Designing a minibinder against a Filifactor UPF0122 protein

A lone cysteine sits among the leucines, isoleucines and charged side chains of the mostly helical site considered here. The target is the UPF0122 protein HMPREF0389_00817 from Filifactor, possibly just one domain of it, and the binder is a 67-residue miniprotein that meets it with two helices.

Target sequence: MDLEKFVEIELLFSLYQQLLTEKQRQVMEYYYQEDYSLSEISDLLGISRQAVHDNIKRTEIQLFEYESKLRLSDKLSKTEELERNINQLEEFLKHDTVSLRTKKLVETIKSQCKELLE

Starting binder sequence: MEERRREKIERAERLQKEYLKIIRKLLEEFIEAAKSGGSLEELERIASAIYRYAKAEIRAEREVLSE

Co-folded model of the target and the binder:
């Protein structure tokens, strides 16, 4: 598993964990937050390595399904980008003039707002 | 338990739809202000409102999921 996918799943877990069973949360905490191996989790929970692996894979699928419905991760990312550009627009207000950079920033903010509606 | 989970998701989806109506109206105002030469201050205020409603929507959904 590459680092980008690991980080993505960890973020989805933090957003959607209240929709998981307690057993699913426990396994995901060990694996993604505490960095336990499948063998270590197997020993801790008294179940086979295969059962641990299957639990993780099923939970990952469920996390992506929740994100497809609610898009919390996507919306959070887009609002953070929008905030940064609004802060930059606020900085331009201090100069009380309209520049080419200001006009480009306004068009960028418009595009970001449209993406929130999609 | 599955029914409770389904109800949370449905409530979050309804909140999303209501907030998106507000954000859509604000975006129309932003576009009109930009076209009509509205002041930079007016543009910043409308964009900030869009941001605040978008954050409020996310927070409201997360609160529902945590119940």
């Amino acid at each position: 598993m590459d680092l980008e996918k690991f980080v993505e799943i960890e973020l989805l877990f933090s957003l959607y964990q209240q929709l998981l069973t307690e057993k699913q949360r426990q396994v995901m905490e060990y694996y993604y937050q505490e960095d336990y191996s499948l063998s270590e989790i197997s020993d801790l929970l008294g179940i086979s390595r295969q059962a641990v692996h299957d639990n993780i894979k099923r939970t990952e699928i469920q996390l992506f399904e929740y994100e497809s419905k609610l898009r919390l991760s996507d919306k959070l990312s887009k609002t953070e980008e929008l905030e940064r550009n609004i802060n930059q627009l606020e900085e331009f207000l201090k100069h009380d003039t309209v520049s080419l950079r200001t006009k480009k920033l306004v068009e960028t903010i418009k595009s970001q707002c449209k993406e929130l509606l999609e | 338990m599955e029914e409770r989970r389904r109800e949370k998701i449905e409530r979050a989806e309804r909140l999303q739809k209501e907030y998106l109506k507000i954000i859509r109206k604000l975006l129309e105002e932003f576009i009109e202000a930009a076209k009509s030469g509205g002041s930079l201050e007016e543009l910043e205020r409308i964009a900030s409102a869009i941001y605040r409603y978008a954050k409020a929507e996310i927070r409201a959904e997360r609160e529902v999921l945590s119940e």

All structures and outcomes here come from prediction rather than measurement, and real binding may differ. Each design adds mutations to the running best, which is initially the starting binder. Mutations are always in the binder, and target residues are identified as such.

Design 1. Predicted binding strength for the E61F variant is lower than for the running best. On helix 2, E61 lies against target L72 and forms a salt bridge with target K75. Phenylalanine gives up that pairing and reaches target L70, while the binder's L65 loses contact with the same leucine. A large ring may crowd this spot, and it is not kept.

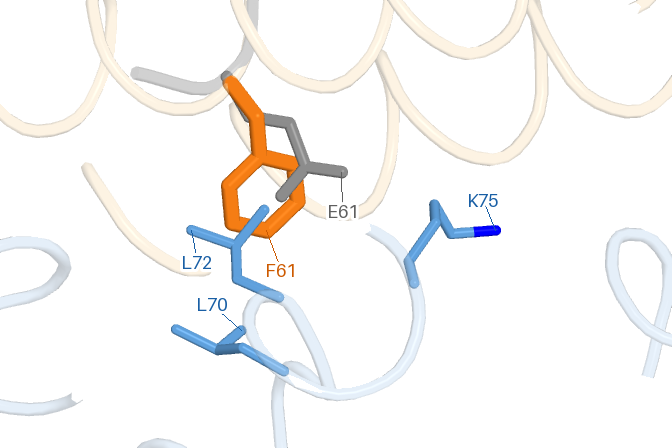
E61F beside target L70, L72 and K75, with the old side chain gray, the new one orange and target residues blue. These views use one predicted model apiece and draw its polar contacts as dashes; the text counts only contacts that most of the models share.

Design 2. Engagement of the target by the I50T + E61H variant is predicted to wane sharply. The model cannot place this binder reliably, so there are no new contacts to read. Threonine puts a smaller, polar group where I50 meets target C113, and histidine replaces the glutamate paired with target K75. Either or both could be responsible.

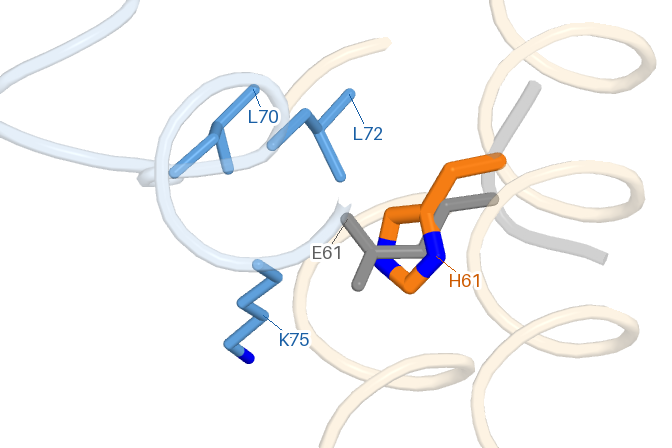
E61H with target L70, L72 and K75.

Design 3. Our model suggests that E44L greatly enhances recognition of the target. On helix 2, E44 rests on target L89 and L93, with its negative charge close to target E90. Leucine keeps the nonpolar contacts and also lies against E90. The likely explanation is that it removes charge repulsion while giving the target's leucines a hydrophobic partner. This variant becomes the running best.

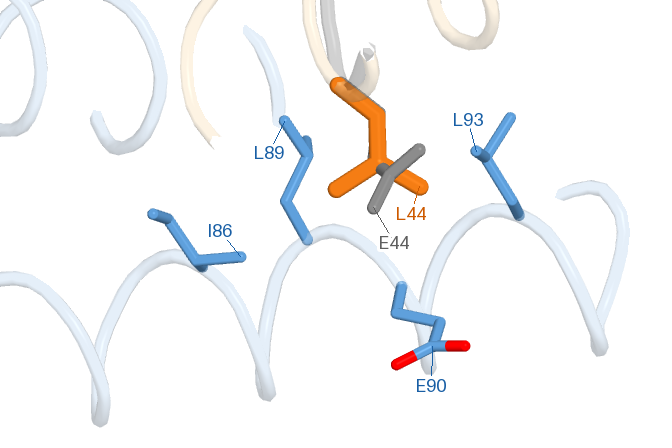
E44L with target I86, L89, E90 and L93.

Design 4. Relative to the running best, L27A + I50Y gives an about equivalent binder in the model. Position 27 on helix 1 and position 50 on helix 2 both touch target C113. The small alanine trades target K114 for L117, while the large tyrosine extends to target L82 and L116. The binder's L20 and I23 lose target L117. Gains and losses may cancel, and neither mutation is kept.

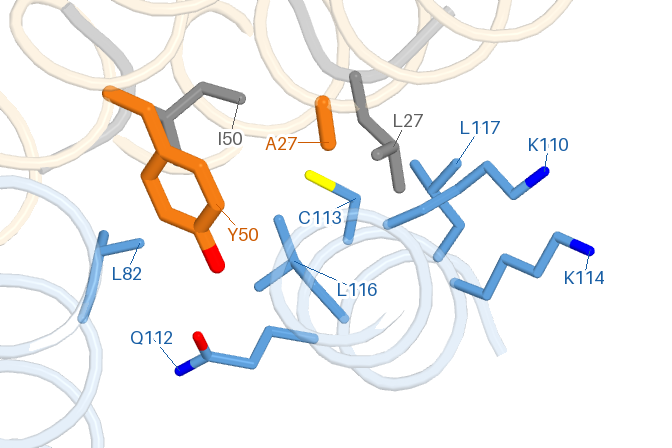
L27A + I50Y with target L82, C113, K114, L116 and L117.

Design 5. Engineered into the running best, the I9V mutation roughly preserves predicted binding. I9, early in helix 1, contacts target Y66. Valine retains that contact and, although shorter, also meets target L19 and L70. Either branched hydrophobic residue apparently serves here, and isoleucine stays.

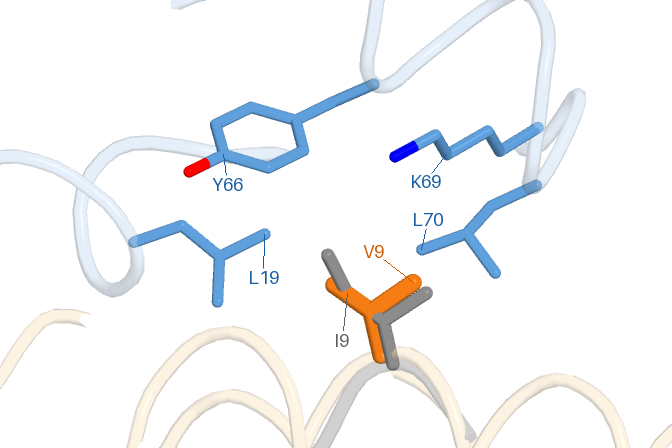
I9V with target L19, Y66, K69 and L70.

Design 6. The change is R24W + F30I, and the modelled hold on the target is much looser. On helix 1, tryptophan touches target L117 just as arginine does. The ring of F30 spans target V106, I109 and K110, whereas isoleucine reaches only K110, which the neighboring binder residue I31 now loses. Reduced hydrophobic coverage is a plausible cause, although R24W may contribute.

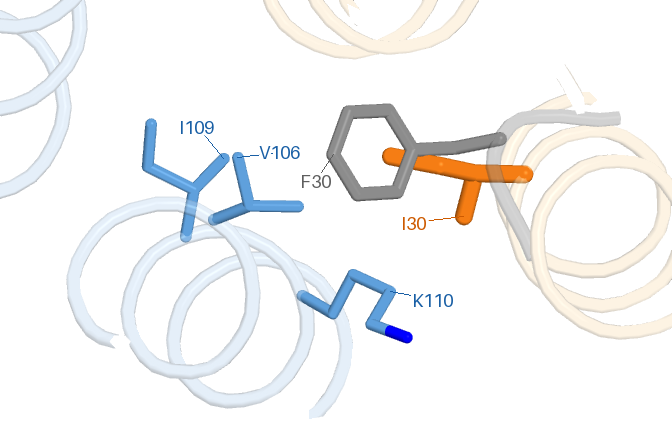
F30I with target V106, I109 and K110.

Design 7. Binding strength for the I23V variant is computed to be lower than for the running best. Both side chains contact target L117 from helix 1. Elsewhere, the binder's L43 loses target V106 and its Q16 gains a hydrogen bond to the backbone of target L70. These shifts offer no clear explanation, though the shorter valine may fill its space less well. Isoleucine stays.

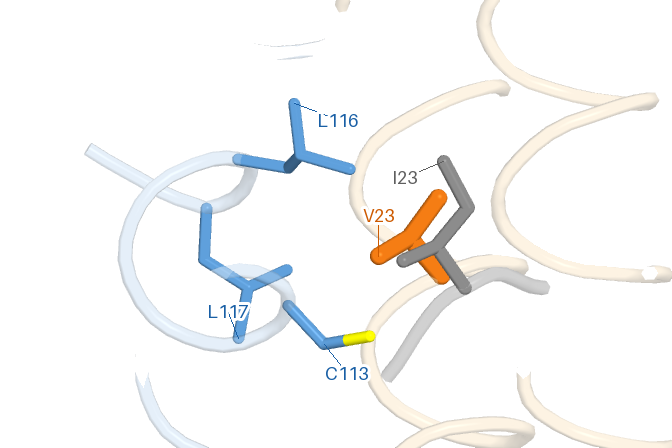
I23V with target C113, L116 and L117.

Design 8. Predicted engagement by the L44R + E61W variant falls steeply. Arginine touches the same target residues as leucine, L89, E90 and L93, but brings a charge to a largely nonpolar patch and forms no salt bridge with E90. Tryptophan, like phenylalanine before it, abandons target K75 and reaches L70. The binder also loses contact with target T102, V106 and I109. Both mutations are suspect, and both are dropped.

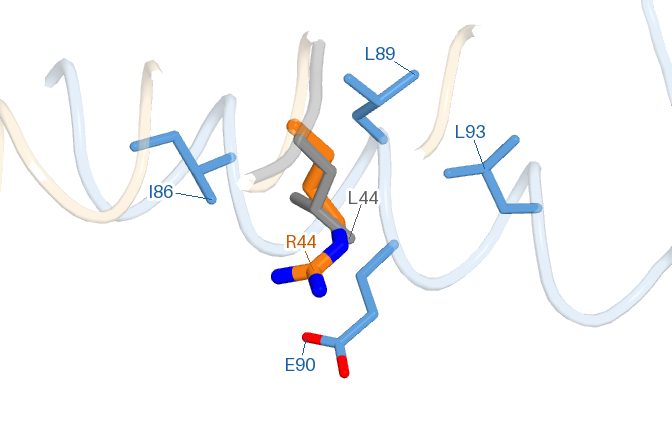
L44R with target I86, L89, E90 and L93.

Design 9. Our model suggests that R5E + E61L + R62E has little effect on recognition. At position 5, glutamate still touches target L19 but loses arginine's hydrogen bond to that residue's backbone and its contact with target Y66. E62 only grazes target L15, on which R62 rests. L61 stays on target L72 without the salt bridge to K75. These polar interactions therefore look dispensable, unless the mutations offset one another. The running best is unchanged.

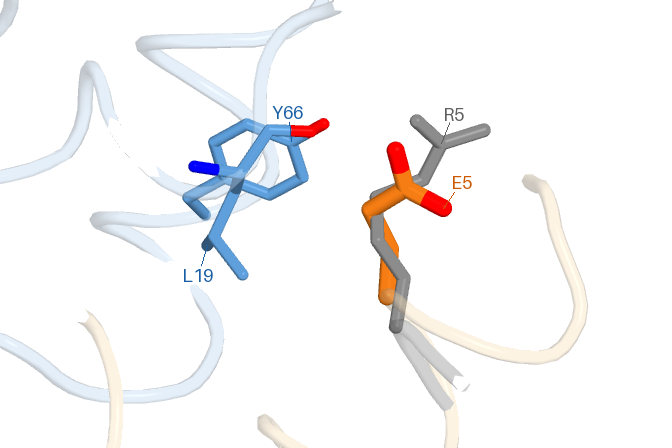
R5E with target L19 and Y66.

Design 10. Compared with the running best, E13Q + L65Q is predicted to make a far poorer binder. No dependable bound arrangement emerges. In the running best, E13 merely brushes target K69 and L70, whereas L65, at the end of helix 2, sits against target Y16, L19 and L70. A polar amide in that hydrophobic cluster is the likelier problem, though the pair cannot be separated here.

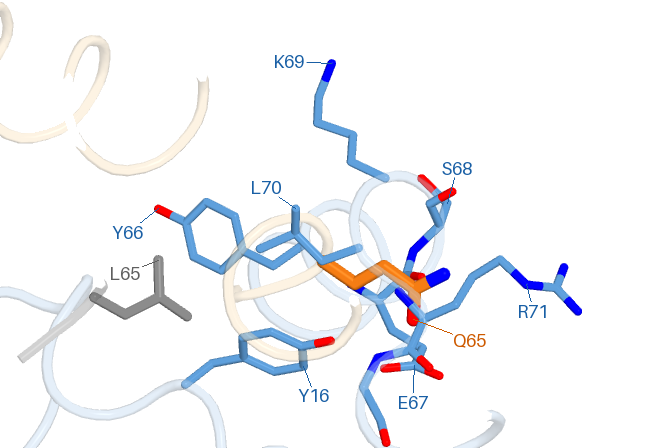
L65Q, laid onto the earlier design's pose, with target Y16, Y66, K69, L70 and L72.

Design 11. Introduced into the running best, S66A leaves expected binding about the same. Serine and alanine alike make only glancing contact with target Q18. The hydroxyl at this far end of helix 2 seems to contribute little, and the mutation is not adopted.

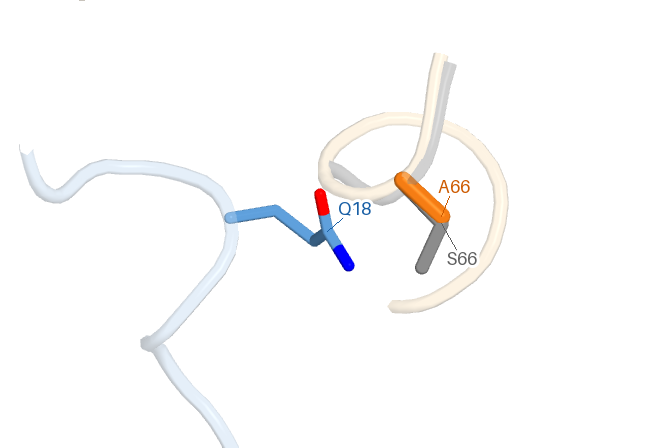
S66A beside target Q18.

Design 12. The change is Q16K + R24M, and the predicted hold is looser. On helix 1, Q16 lies lightly against target L70 and K75, and lysine places a positive charge near the already positive K75. Methionine keeps arginine's contact with target L117. Repulsion is a reasonable inference, but both designs that replace R24 fare worse, so that position may matter too.

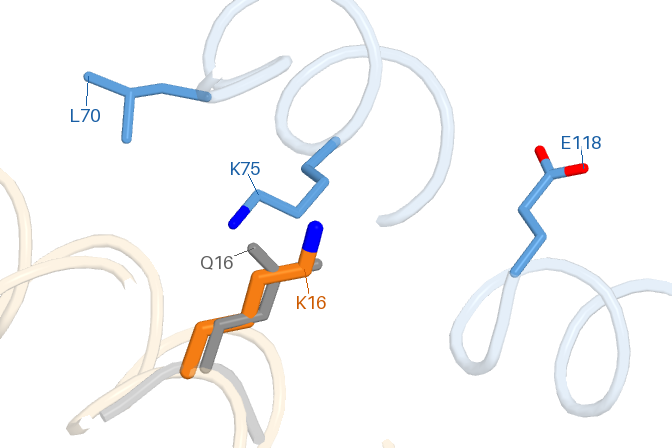
Q16K with target L70, K75 and E118.

Design 13. Modelled binding strength for the Y51R + L65Q variant is far lower than for the running best. The binder again has no reliable placement. Y51, midway along helix 2, covers target T79, E83 and I86 and hydrogen bonds to E83. Arginine could in principle pair with that glutamate but may suit I86 poorly. Sharing L65Q with design 10 strengthens the case against that mutation without clearing Y51R.

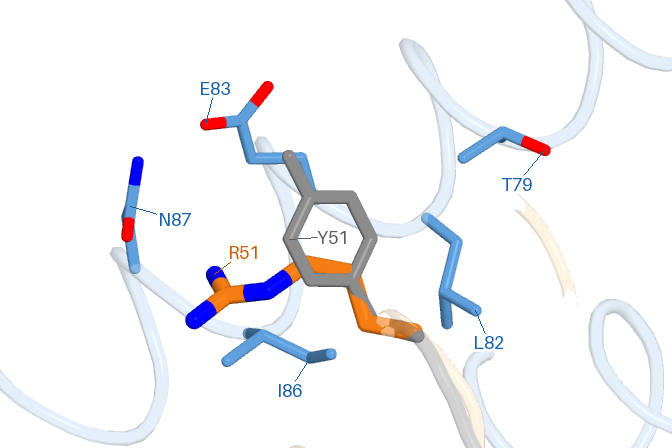
Y51R, laid onto the earlier design's pose, with target T79, L82, E83, I86 and N87.

Design 14. Engagement by the E13Q + Y51L variant is predicted to intensify. Where E13 makes little contact, Q13 hydrogen bonds to the backbone of target K69, as an amide donor can. L51 gives up tyrosine's hydrogen bond but keeps target T79, E83 and I86 and adds L82. The binder's K55 now forms a salt bridge with target E83. Credit cannot be divided, but E13Q is evidently tolerable, which further implicates L65Q in design 10. Both mutations enter the running best.

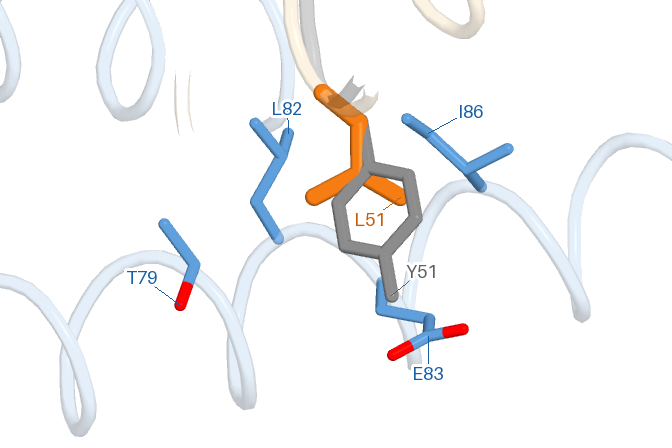
Y51L with target T79, L82, E83 and I86.

Design 15. Our model suggests that L65F hardly affects recognition. Phenylalanine keeps leucine's contacts with target Y16, L19 and L70 and adds Q18 and L72. Elsewhere, hydrogen bonds to the target backbone are gained by the binder's Q16 and R62 and lost by its Q13. Hydrophobic character seems to matter more than extra size at position 65, and leucine stays.

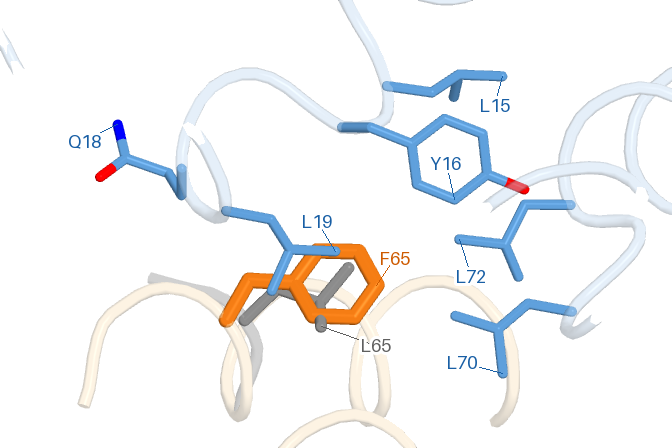
L65F with target L15, Y16, Q18, L19, L70 and L72.

Design 16. Relative to the running best, A34Y + L40Y + E61V makes a better binder in the model. A34, late in helix 1, has no lasting target contact, whereas tyrosine reaches target V106 and hydrogen bonds to E107. Early in helix 2, Y40 keeps leucine's contacts with target L93, V98 and T102 and adds V106, which the binder's F30 and L43 relinquish. V61 rests on target L72, leaving the binder's E57 paired with K75. The rings may cover this end of the site more fully, but no mutation is tested alone. All three are carried forward.

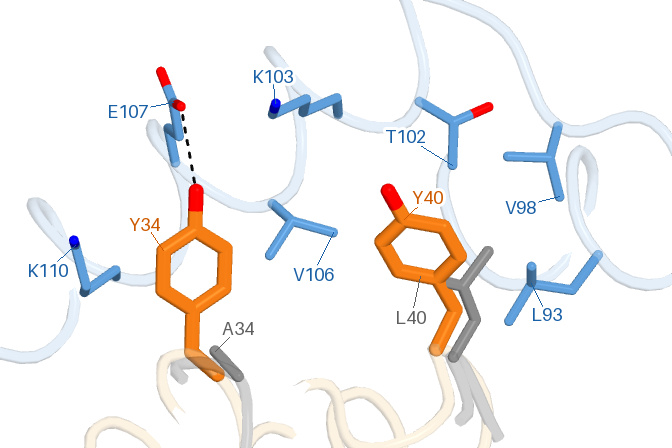
A34Y + L40Y with target L93, V98, T102, K103, V106, E107 and K110.

Design 17. Built into the running best, L20A + A54S + S66A largely preserves computed binding. Shortening L20 on helix 1 nearly removes its contact with target L117. On helix 2, S54 gains a hydrogen bond to target T79, which alanine only skims, and position 66 remains marginal beside target Q18. The new bond may offset the lost packing, or both may be minor. None is kept.

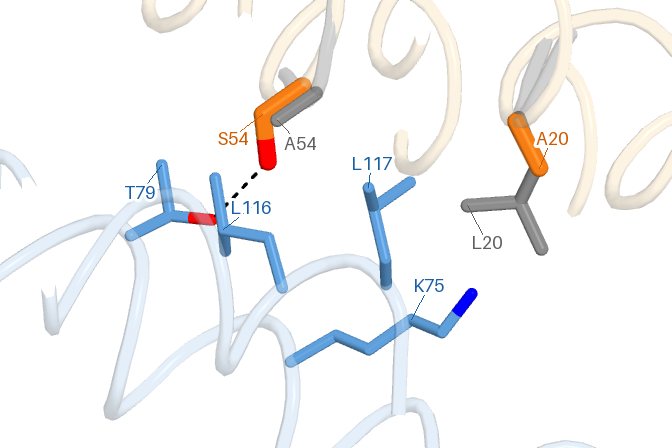
L20A + A54S with target K75, T79, L116 and L117.

Design 18. The change is R5W + Y34W + S48M, and the expected hold is neither appreciably tighter nor looser. W5 loses the hydrogen bond to the backbone of target L19 but lies against L19 and Y66. W34 keeps target V106 and exchanges the bond to E107 for contact with K103. M48, like serine, scarcely reaches target I86. Broad rings may be substituting for hydrogen bonds, and the running best stands.

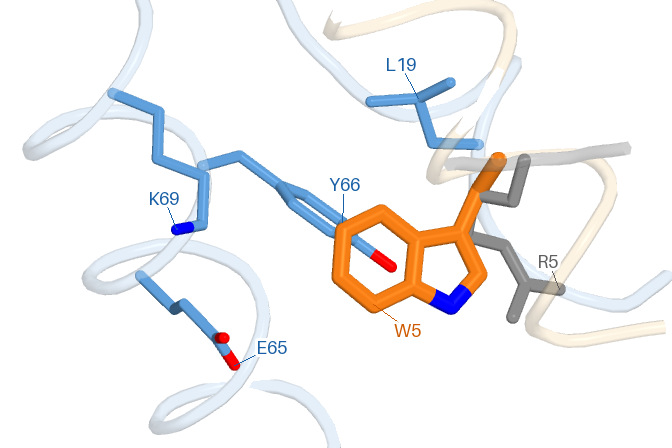
R5W with target L19, E65, Y66 and K69.

Design 19. Predicted binding strength for the I9V + L20A + L65F variant is about level with the running best. V9 keeps target Y66, K69 and L70 but loses L19, and A20 again draws back from target L117. F65 once more adds target Q18 and L72. Each mutation has appeared in a neutral design, and combining them brings no evident gain.

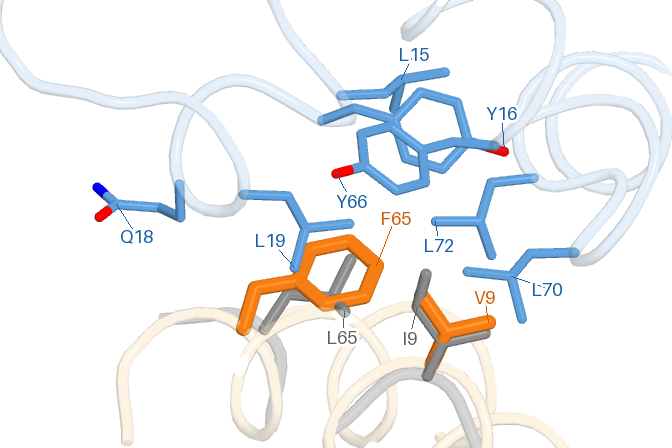
I9V + L65F with target L15, Y16, Q18, L19, Y66, L70 and L72.

The best design overall is design 16, which carries E13Q + A34Y + L40Y + E44L + Y51L + E61V. It is predicted to bind far better than the starting binder, and its interface is modelled with confidence.

Final binder sequence: MEERRREKIERAQRLQKEYLKIIRKLLEEFIEAYKSGGSYEELLRIASAILRYAKAEIRAVREVLSE

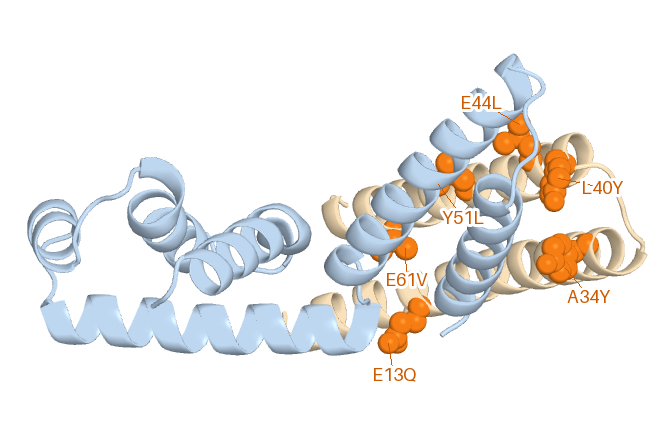
The whole final complex, with the target pale blue, the binder pale orange and side chains that differ from the start as orange spheres.

For this target, the predictions favor hydrophobic coverage along both binder helices. The clearest preference is leucine at position 44, against target L89 and L93, with no negative charge beside target E90. Position 65 favors leucine or phenylalanine against target Y16, L19 and L70, and position 23 favors isoleucine over valine at target L117. Position 9 accepts either of those branched residues.

Evidence from combined mutations is less certain. It supports leucine at 51 against target L82 and I86, rings at 30, 34 and 40 along the target stretch from L93 to K110, and valine or leucine at 61 on target L72. The favored polar contacts are Q13 and Q16 with the target backbone, K55 with target E83, and E57 with target K75.

The predictions argue against an aromatic ring at 61 and, more tentatively, against glutamine at 65, arginine at 44, a smaller residue at 30 or lysine at 16 beside target K75. Positions 5, 20, 48 and 66 appear more forgiving, and extra contacts alone do not assure stronger predicted binding.